# Mutating a nanobody against a Leptospiraceae tyrosine recombinase

Target, a tyrosine-type recombinase/integrase sequence from a Leptospiraceae bacterium: MNSKYIEKTDKVFMRNLSGFIRELNSGELQQIWKAAAGHPGRLLIRILWETGMQLREAVALKIEDVNLDAGTIRIVATEESALRRGKGRGITGKRKRKERWISIPPVLYYPLCRACHGRDASEFLCYCRHPHAPLSSRTLECFLKQLGERLNLEPLASSHLRDTFILFNLRNGIPAEALQQHLGYRNKQPLKRYMRYLGLHARELRSPARYLEQRRA

Starting binder, a 126-residue nanobody (VHH): QVQLVESGGGLVQAGGSLRLSCAVSGRYFGPLLLGWFRQAPGKEREFVAGIDLVRGSTYVADSAKGRFTISRDNAKNSVYLQMDSLKPEDTALYYCAASITVSDGNLRKESKYHYWGQGTQVTVSS

The predicted pose of the binder on its target:
């Protein structure tokens, strides 16, 4: 029998997983892709699970950020200090935007080629009405919620698509520091919960009784 | 995954030259930043030279400036370190290193590189 401390630790760990980490399989991702057909943010949704970008990074992508010849995507994030009230005027005169580049995943090459064809460099990659106004992150989150309900994949949020990318690559042996830098994290702290998830999940699968309990839900 | 294999090390007299090669391969990610580091006996590993494959820019440590040149073979997935006017102080184990992303900040820092080769020994005799 587990001690009170062991049992409490298990419950806290499981609670953290149930509220924050959701792993989607390839079939579920295909359902999401198909069901998003016609939506102006469809490509951004796929970019989330193929690259691990944050939603706010993805909605900010412009045509010029996609370099099909070099096979790269430029990701721009604003530093926290550039948004400080009362101490600075904004980004341009006093702060630099952080930039990072990632390689285009092979599965995104054709979709990105089609999306960029014949378009001006200053346009946002995905837009609703005006090509120089980005899609709202809030609107896209609401759409994902609606997709989750329609597909019986509740809960579905942008963070779960990022979770799926992170867990897939950790299982496949990416160095944690490389993944941290790819995702644009300042340190490895945000990855610790994923590493715990993989360790705990492995231990649970070693017990047939525990495996069967997880399936009953 | 990115795999790195160094070659070209050896023994050379002071004032001589060597060319190190780093063969790069990957299955899921393309490397975008490549660098050379070295570690002499009893010292910390230090940056020597780097190349940003997105922007095409190069960076060379002050101790190697004017003597070492980093370059890329566009036809091969290879990066080279040409080392001229070698000194006994250049004796070290030389490592090739890679990152799958390029970002703002200090690209000379070891923490930017998470794929490492086994290293190739360079020994410069007086």
């Amino acid at each position: 029998m587990n001690s009170k401390y062991i049992e409490k630790t298990d419950k806290v760990f499981m609670r953290n997983l149930s509220g924050f980490i959701r792993e989607l399989n390839s079939g579920e991702l295909q359902q999401i892709w198909k069901a998003a057909a016609g939506h102006p943010g469809r490509l951004l949704i796929r970019i989330l699970w193929e690259t691990g970008m944050q939603l706010r990074e993805a909605v900010a992508l412009k045509i010029e950020d996609v370099n099909l010849d070099a096979g790269t995507i430029r990701i721009v994030a604003t530093e926290e200090s550039a948004l400080r009230r009362g101490k600075g005027r904004g980004i341009t005169g006093k702060r630099k935007r952080k930039e990072r580049w990632i390689s285009i995943p092979p599965v995104l090459y054709y979709p990105l080629c089609r999306a960029c064809h014949g378009r001006d460099a200053s346009e946002f990659l995905c837009y609703c009405r005006h090509p120089h106004a980005p899609l709202s992150s809030r609107t896209l989150e609401c759409f994902l919620k609606q997709l989750g309900e329609r597909l019986n994949l509740e809960p579905l949020a942008s963070s779960h698509l990022r979770d799926t990318f992170i867990l897939f690559n950790l299982r496949n042996g990416i160095p944690a520091e490389a993944l941290q830098q790819h995702l644009g994290y300042r340190n490895k702290q945000p990855l610790k919960r994923y590493m715990r998830y993989l360790g705990l999940h492995a231990r649970e699968l070693r017990s047939p009784a525990r495996y069967l309990e997880q399936r009953r839900a | 995954q990115v795999q790195l294999v160094e070659s070209g090390g050896g023994l050379v007299q002071a004032g001589g030259s060597l060319r190190l090669s780093c063969a790069v391969s990957g299955r899921y990610f393309g490397p975008l930043l490549l660098g050379w580091f070295r570690q002499a006996p009893g010292k910390e590993r230090e940056f020597v030279a780097g190349i940003d494959l997105v922007r095409g820019s190069t960076y060379v440590a002050d101790s190697a400036k004017g003597r070492f040149t980093i370059s890329r073979d566009n036809a091969k997935n290879s990066v080279y370190l040409q080392m001229d006017s070698l000194k006994p102080e250049d004796t070290a184990l030389y490592y090739c290193a890679a990152s799958i992303t390029v970002s703002d900040g200090n690209l000379r820092k070891e923490s930017k590189y998470h794929y490492w080769g086994q290293g190739t020994q360079v020994t410069v005799s007086s």

The site combined a strand running from target E99 to S103, the nearby T72, and a largely helical region including target F165, N169, A178, Q181 and H182. The binder's CDR3 lay along the strand and reached the helical region, CDR1 touched both, and CDR2 rested on target W101. Residues are numbered sequentially along each chain, without an antibody numbering scheme.

All structures and effects came from computational prediction, and none was confirmed by experiment. Each mutant was built on and compared with the template, meaning the best design up to that point.

## 1. L34V and L107I

With L34V and L107I in place, the binder was predicted to outperform the template, the starting nanobody. Neither CDR1 position 34 nor CDR3 position 107 touched the target consistently, before or after. Elsewhere, binder I100 began to pack against target A178. The β-branched replacements may have adjusted how the loops sat, but any such effect was indirect and could not be assigned to either mutation. Both were carried forward.

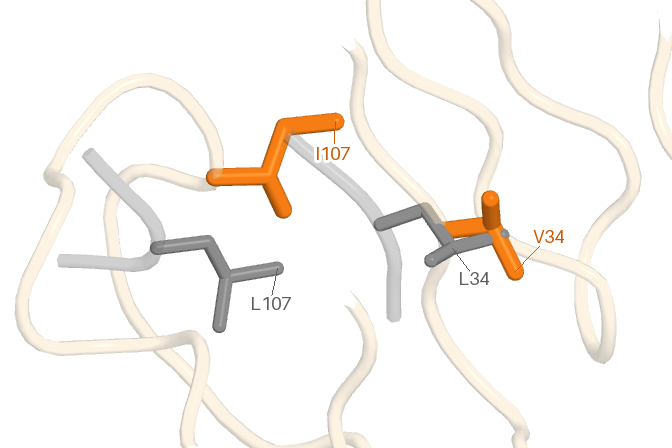
L34V and L107I, with no target residue near enough to draw; in the close-ups, old side chains are gray, new ones orange and target residues blue. Each close-up shows one of several predicted models, with close polar atoms joined by dashes; only those that persist from model to model count as bonds in the text.

## 2. L32T and T101Y

Together, L32T and T101Y were likely very detrimental to binding, and the mutant could not be placed on the target with confidence. In the template, CDR1 L32 packed against target T72, W101 and I102. CDR3 T101 sat against target R100, Q181 and H182 and hydrogen-bonded to the H182 backbone. Threonine at 32 offered less nonpolar surface, while tyrosine at 101 needed much more room. Either could have been responsible, and both were dropped.

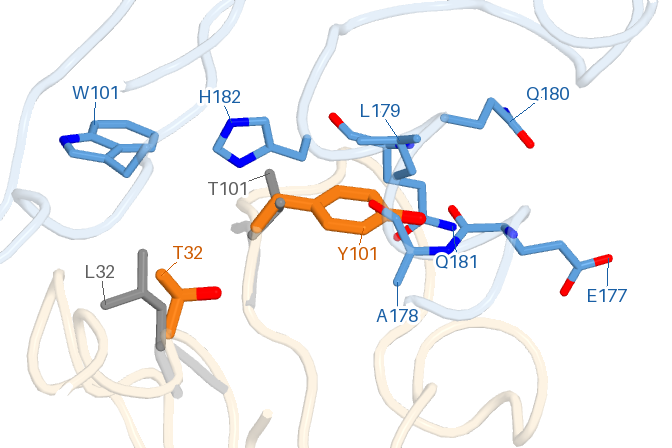
T101Y and L32T, laid onto the earlier design's pose, with target W101 and E177 through H182.

## 3. L32W

With L32W, the binder appeared in the model to bind far less tightly. The leucine's contacts with target T72, W101 and I102 gave way to a tryptophan that only grazed target S103, and the pose shifted. Binder G30 lost its backbone hydrogen bond to target S103, and binder R55 left target W101. New hydrogen bonds to the backbone of target L68 and A70 did not compensate. The indole was probably too large for the space leucine had filled, and the template kept L32.

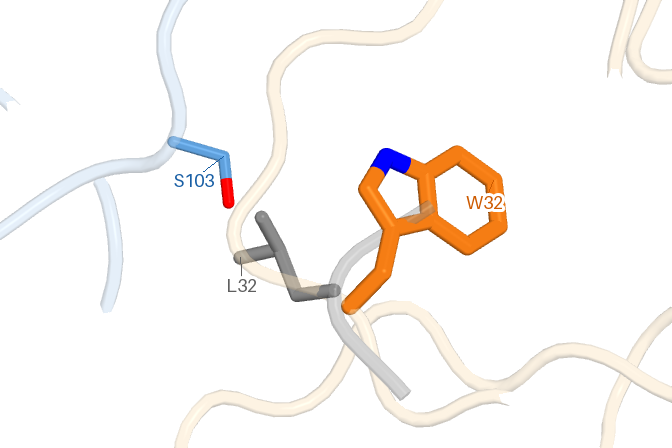
L32W beside target S103, with the old binder laid onto the new pose.

## 4. R27Y

The R27Y mutant was predicted to underperform the template by a wide margin. CDR1 R27 had only brushed target P106, and the tyrosine made equally marginal contact with target N169 and I174. The binder nevertheless moved, losing the bond from G30 to target S103 and the packing of R55 on target W101 and T101 on target H182. A rigid aromatic ring may have disturbed CDR1, although the faint contacts at 27 did not explain so large an effect. The mutation was discarded.

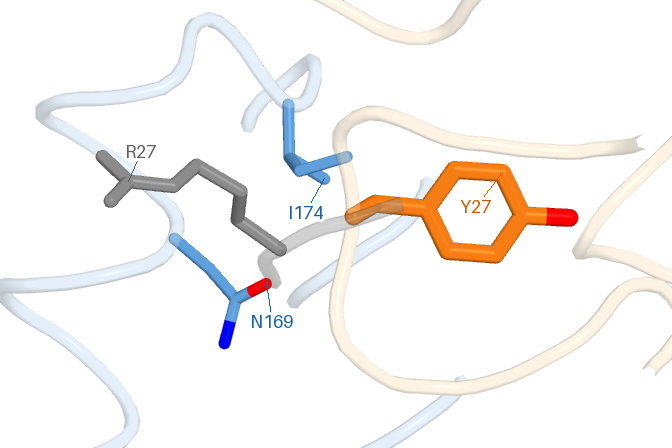
R27Y with target N169 and I174, the old binder laid onto the new pose.

## 5. L32E

L32E was likely to be severely detrimental to binding, and no reliable pose emerged. Glutamate is not much different from leucine in size, but it brought a carboxylate to a position that had faced target T72, W101 and I102. Burying a charge against that largely nonpolar surface would cost hydration with little in return. Taken with L32W, this suggested that both shape and hydrophobicity mattered here. L32 stayed.

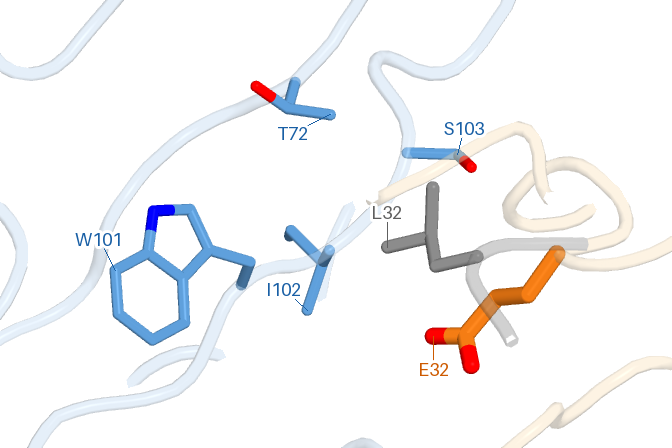
L32E with target T72, W101, I102 and S103.

## 6. S111F

With S111F, the binder was predicted to bind more tightly. CDR3 S111 had been only lightly in touch with target Q181, whereas F111 hydrogen-bonded to it through the backbone, as the serine had in the starting design. Binder F29 traded target N169 and I174 for P105, and binder I100 left target A178. The new ring had no evident packing partner on the target, so it may have helped by steadying the loop. S111F joined the template.

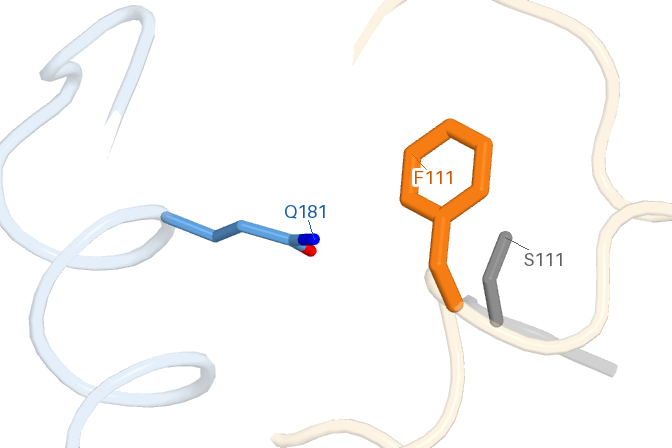
S111F with target Q181.

## 7. S99V

With S99V in place, the binder fell far short of the template in the prediction and had no dependable pose. CDR3 S99 had made only slight contact with target Q181, too little to account for the result. Replacing a small hydroxyl side chain with a branched nonpolar one may have distorted the start of CDR3, just ahead of the residues that met the target strand. The serine was retained.

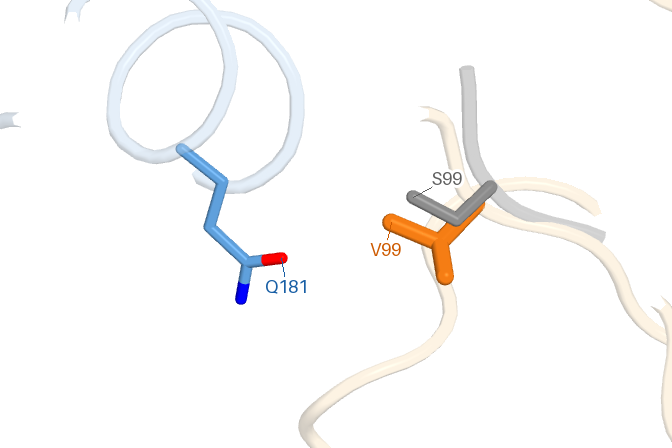
S99V near target Q181, with the mutant laid onto the earlier design's pose.

## 8. Y28N and Y115D

The combination of Y28N and Y115D was likely highly detrimental to binding. CDR1 Y28 had skimmed target S103 through P106, and the asparagine instead skimmed target P106, F168 and N169. CDR3 Y115 had packed against target P175, which the aspartate hardly reached. Binder F29 also moved from target P105 to N169. Aromatic rings stack well on proline, so losing that contact was a plausible cost, but two tyrosines were removed at once and their shares remained unknown. Neither mutation was kept.

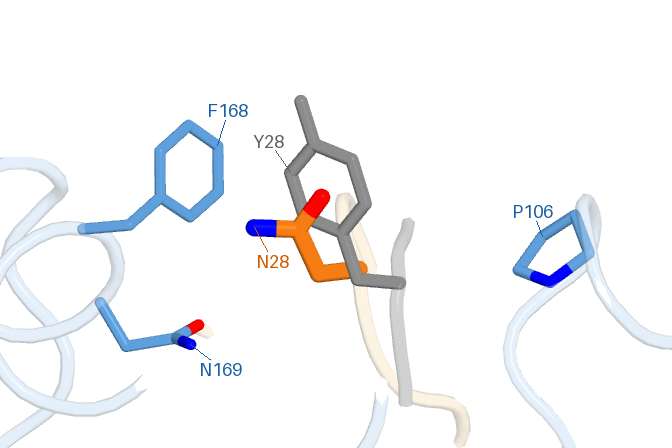
Y28N with target P106, F168 and N169.

## 9. S103P

With S103P in CDR3, the modelled binder appeared to bind less tightly. The serine had packed against target R100, while the proline only just reached target Q181. Its neighbors suffered too: binder T101 left target R100, and binder V102 lost both its packing and its backbone hydrogen bond with target W101. Proline restricts the main chain and has no amide hydrogen, so it probably bent this segment away from the target strand. It was rejected.

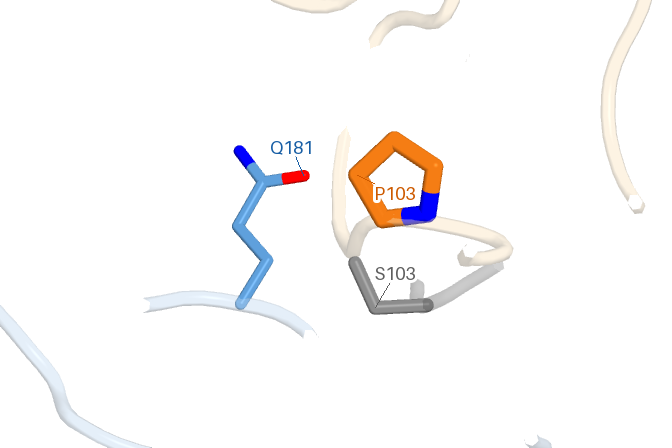
Binder S103P with target Q181, the old binder laid onto the new pose.

## 10. R27N and F111L

With R27N and F111L in place, the binder was predicted to roughly match the template. N27 brushed target P106 as the arginine had, and L111 preserved the backbone hydrogen bond to target Q181. Unless the two effects canceled, position 27 did not need a positive charge and position 111 did not need an aromatic ring. The template was left unchanged.

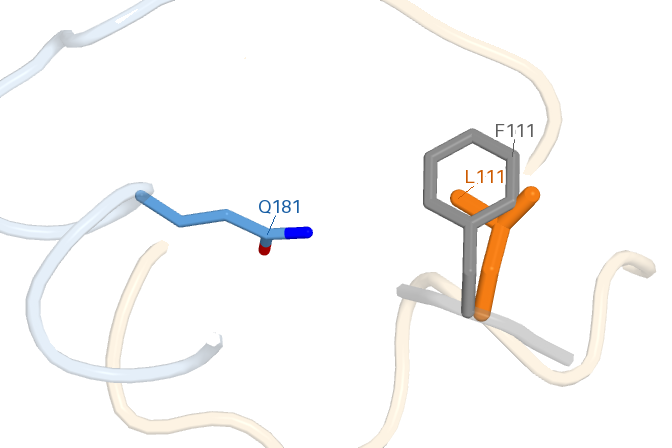
F111L with target Q181.

## 11. G30R

G30R was likely beneficial for binding. CDR1 G30 had offered only a backbone hydrogen bond to target S103. The arginine kept that bond, packed against target G71 and S103, and added a hydrogen bond to the G71 backbone. Binder F29 returned from target P105 to N169 and I174, and binder I100 regained target A178. Arginine's reach and hydrogen-bond donors appeared to suit the exposed main chain of the target loop, with no salt bridge involved. G30R was carried forward.

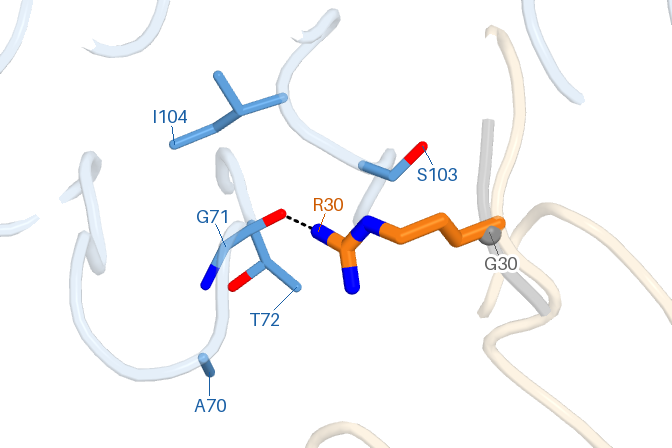
G30R with target A70, G71, T72, S103 and I104.

## 12. K112E

With K112E, the binder was expected to bind about as tightly as the template. CDR3 K112 had scarcely touched target Q181, and the glutamate formed a hydrogen bond to it. Binder S99 also gained a bond to that glutamine, while binder H114 lost its own. Target Q181 thus exchanged partners, which may explain why the charge reversal brought no clear gain. K112 remained.

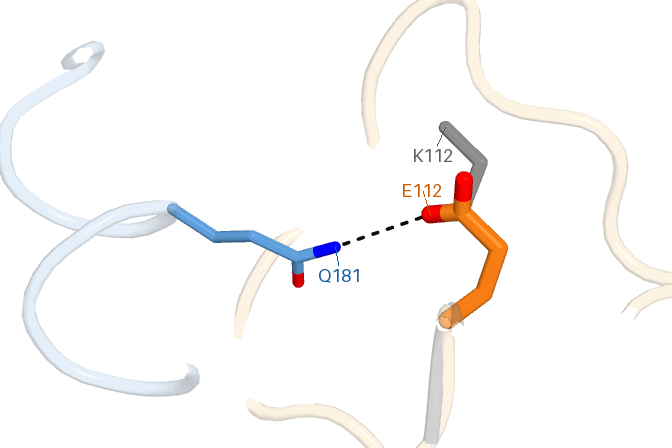
K112E with target Q181.

## 13. L32I and S103R

Carrying L32I and S103R, the binder was predicted to underperform the template. Binder L32 had by now been packing against target T72, I102 and S103, whereas the isoleucine touched target W101 and I102. Binder R103 stayed against target R100 and hydrogen-bonded to target Q181, but binder H114 lost its bond to Q181 and binder R30 stopped packing on target S103. Altered branching at 32 or a second positive charge beside target R100 could each have contributed. Both mutations were dropped.

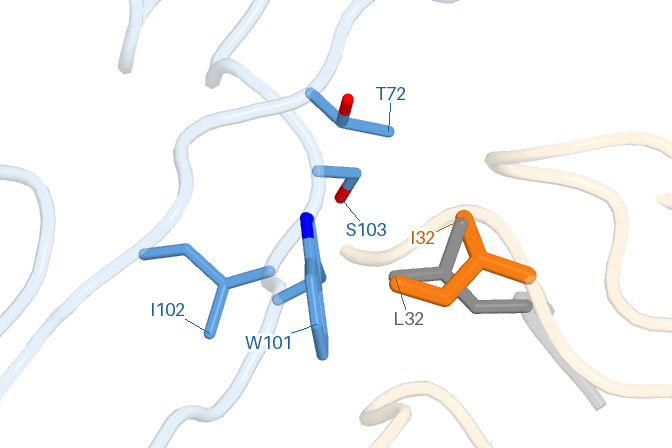
L32I with target T72, W101, I102 and S103.

## 14. R30Q and T101Q

R30Q and T101Q together were likely detrimental to binding. Binder Q30 retained the packing and backbone bond with target S103 but lost both contacts with target G71. Binder Q101 still lay against target R100, Q181 and H182, though without the hydrogen bond to the H182 backbone, and binder I100 left target A178. Each glutamine thus gave up a bond to the target's main chain, and the cost could not be divided between them. Neither was adopted.

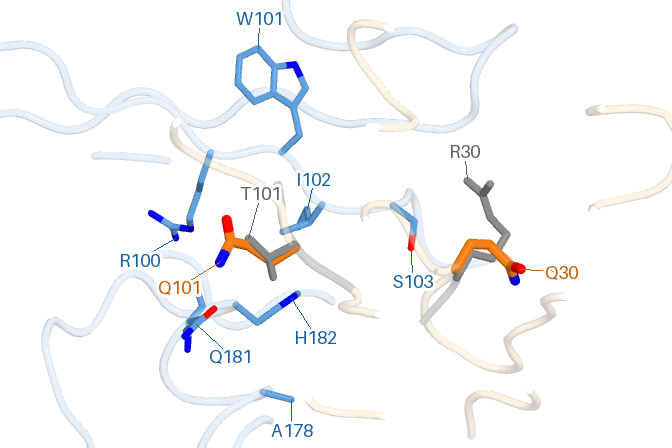
T101Q and R30Q with target R100, W101, I102, S103, A178, Q181 and H182.

## What the predictions favored

The best design was mutant 11, carrying G30R, L34V, L107I and S111F. It had a confidently modelled interface and was predicted to bind far better than the starting nanobody.

Its sequence: QVQLVESGGGLVQAGGSLRLSCAVSGRYFRPLLVGWFRQAPGKEREFVAGIDLVRGSTYVADSAKGRFTISRDNAKNSVYLQMDSLKPEDTALYYCAASITVSDGNIRKEFKYHYWGQGTQVTVSS

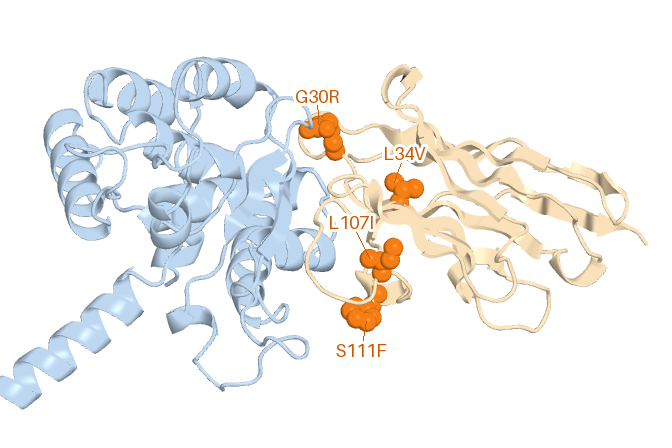
The final complex, with the target in pale blue, the binder in pale orange and side chains that differ from the start as orange spheres.

In CDR1, the predictions favored leucine at 32 against target T72 and I102, and arginine at 30 reaching the backbone of target G71. Binder F29 supplied an aromatic ring against target F165, N169, I174 and H182, while CDR2 V54 and R55 covered target W101, although these three were never varied.

In CDR3, the preferred arrangement kept small residues at 99, 101 and 103, with T101 bonded to the backbone of target H182 and V102 paired with that of target W101. Binder H114 and Y115 covered the region from target P175 to Q181. Position 111 favored phenylalanine over serine and seemed to accept leucine. V34 and I107 helped as a pair without steady target contact.

The changes to avoid were tryptophan or glutamate at 32, tyrosine at 27, valine at 99, proline at 103, and removal of both Y28 and Y115. Extra hydrogen bonds to target Q181 brought no predicted gain when they came at the expense of the one from binder H114.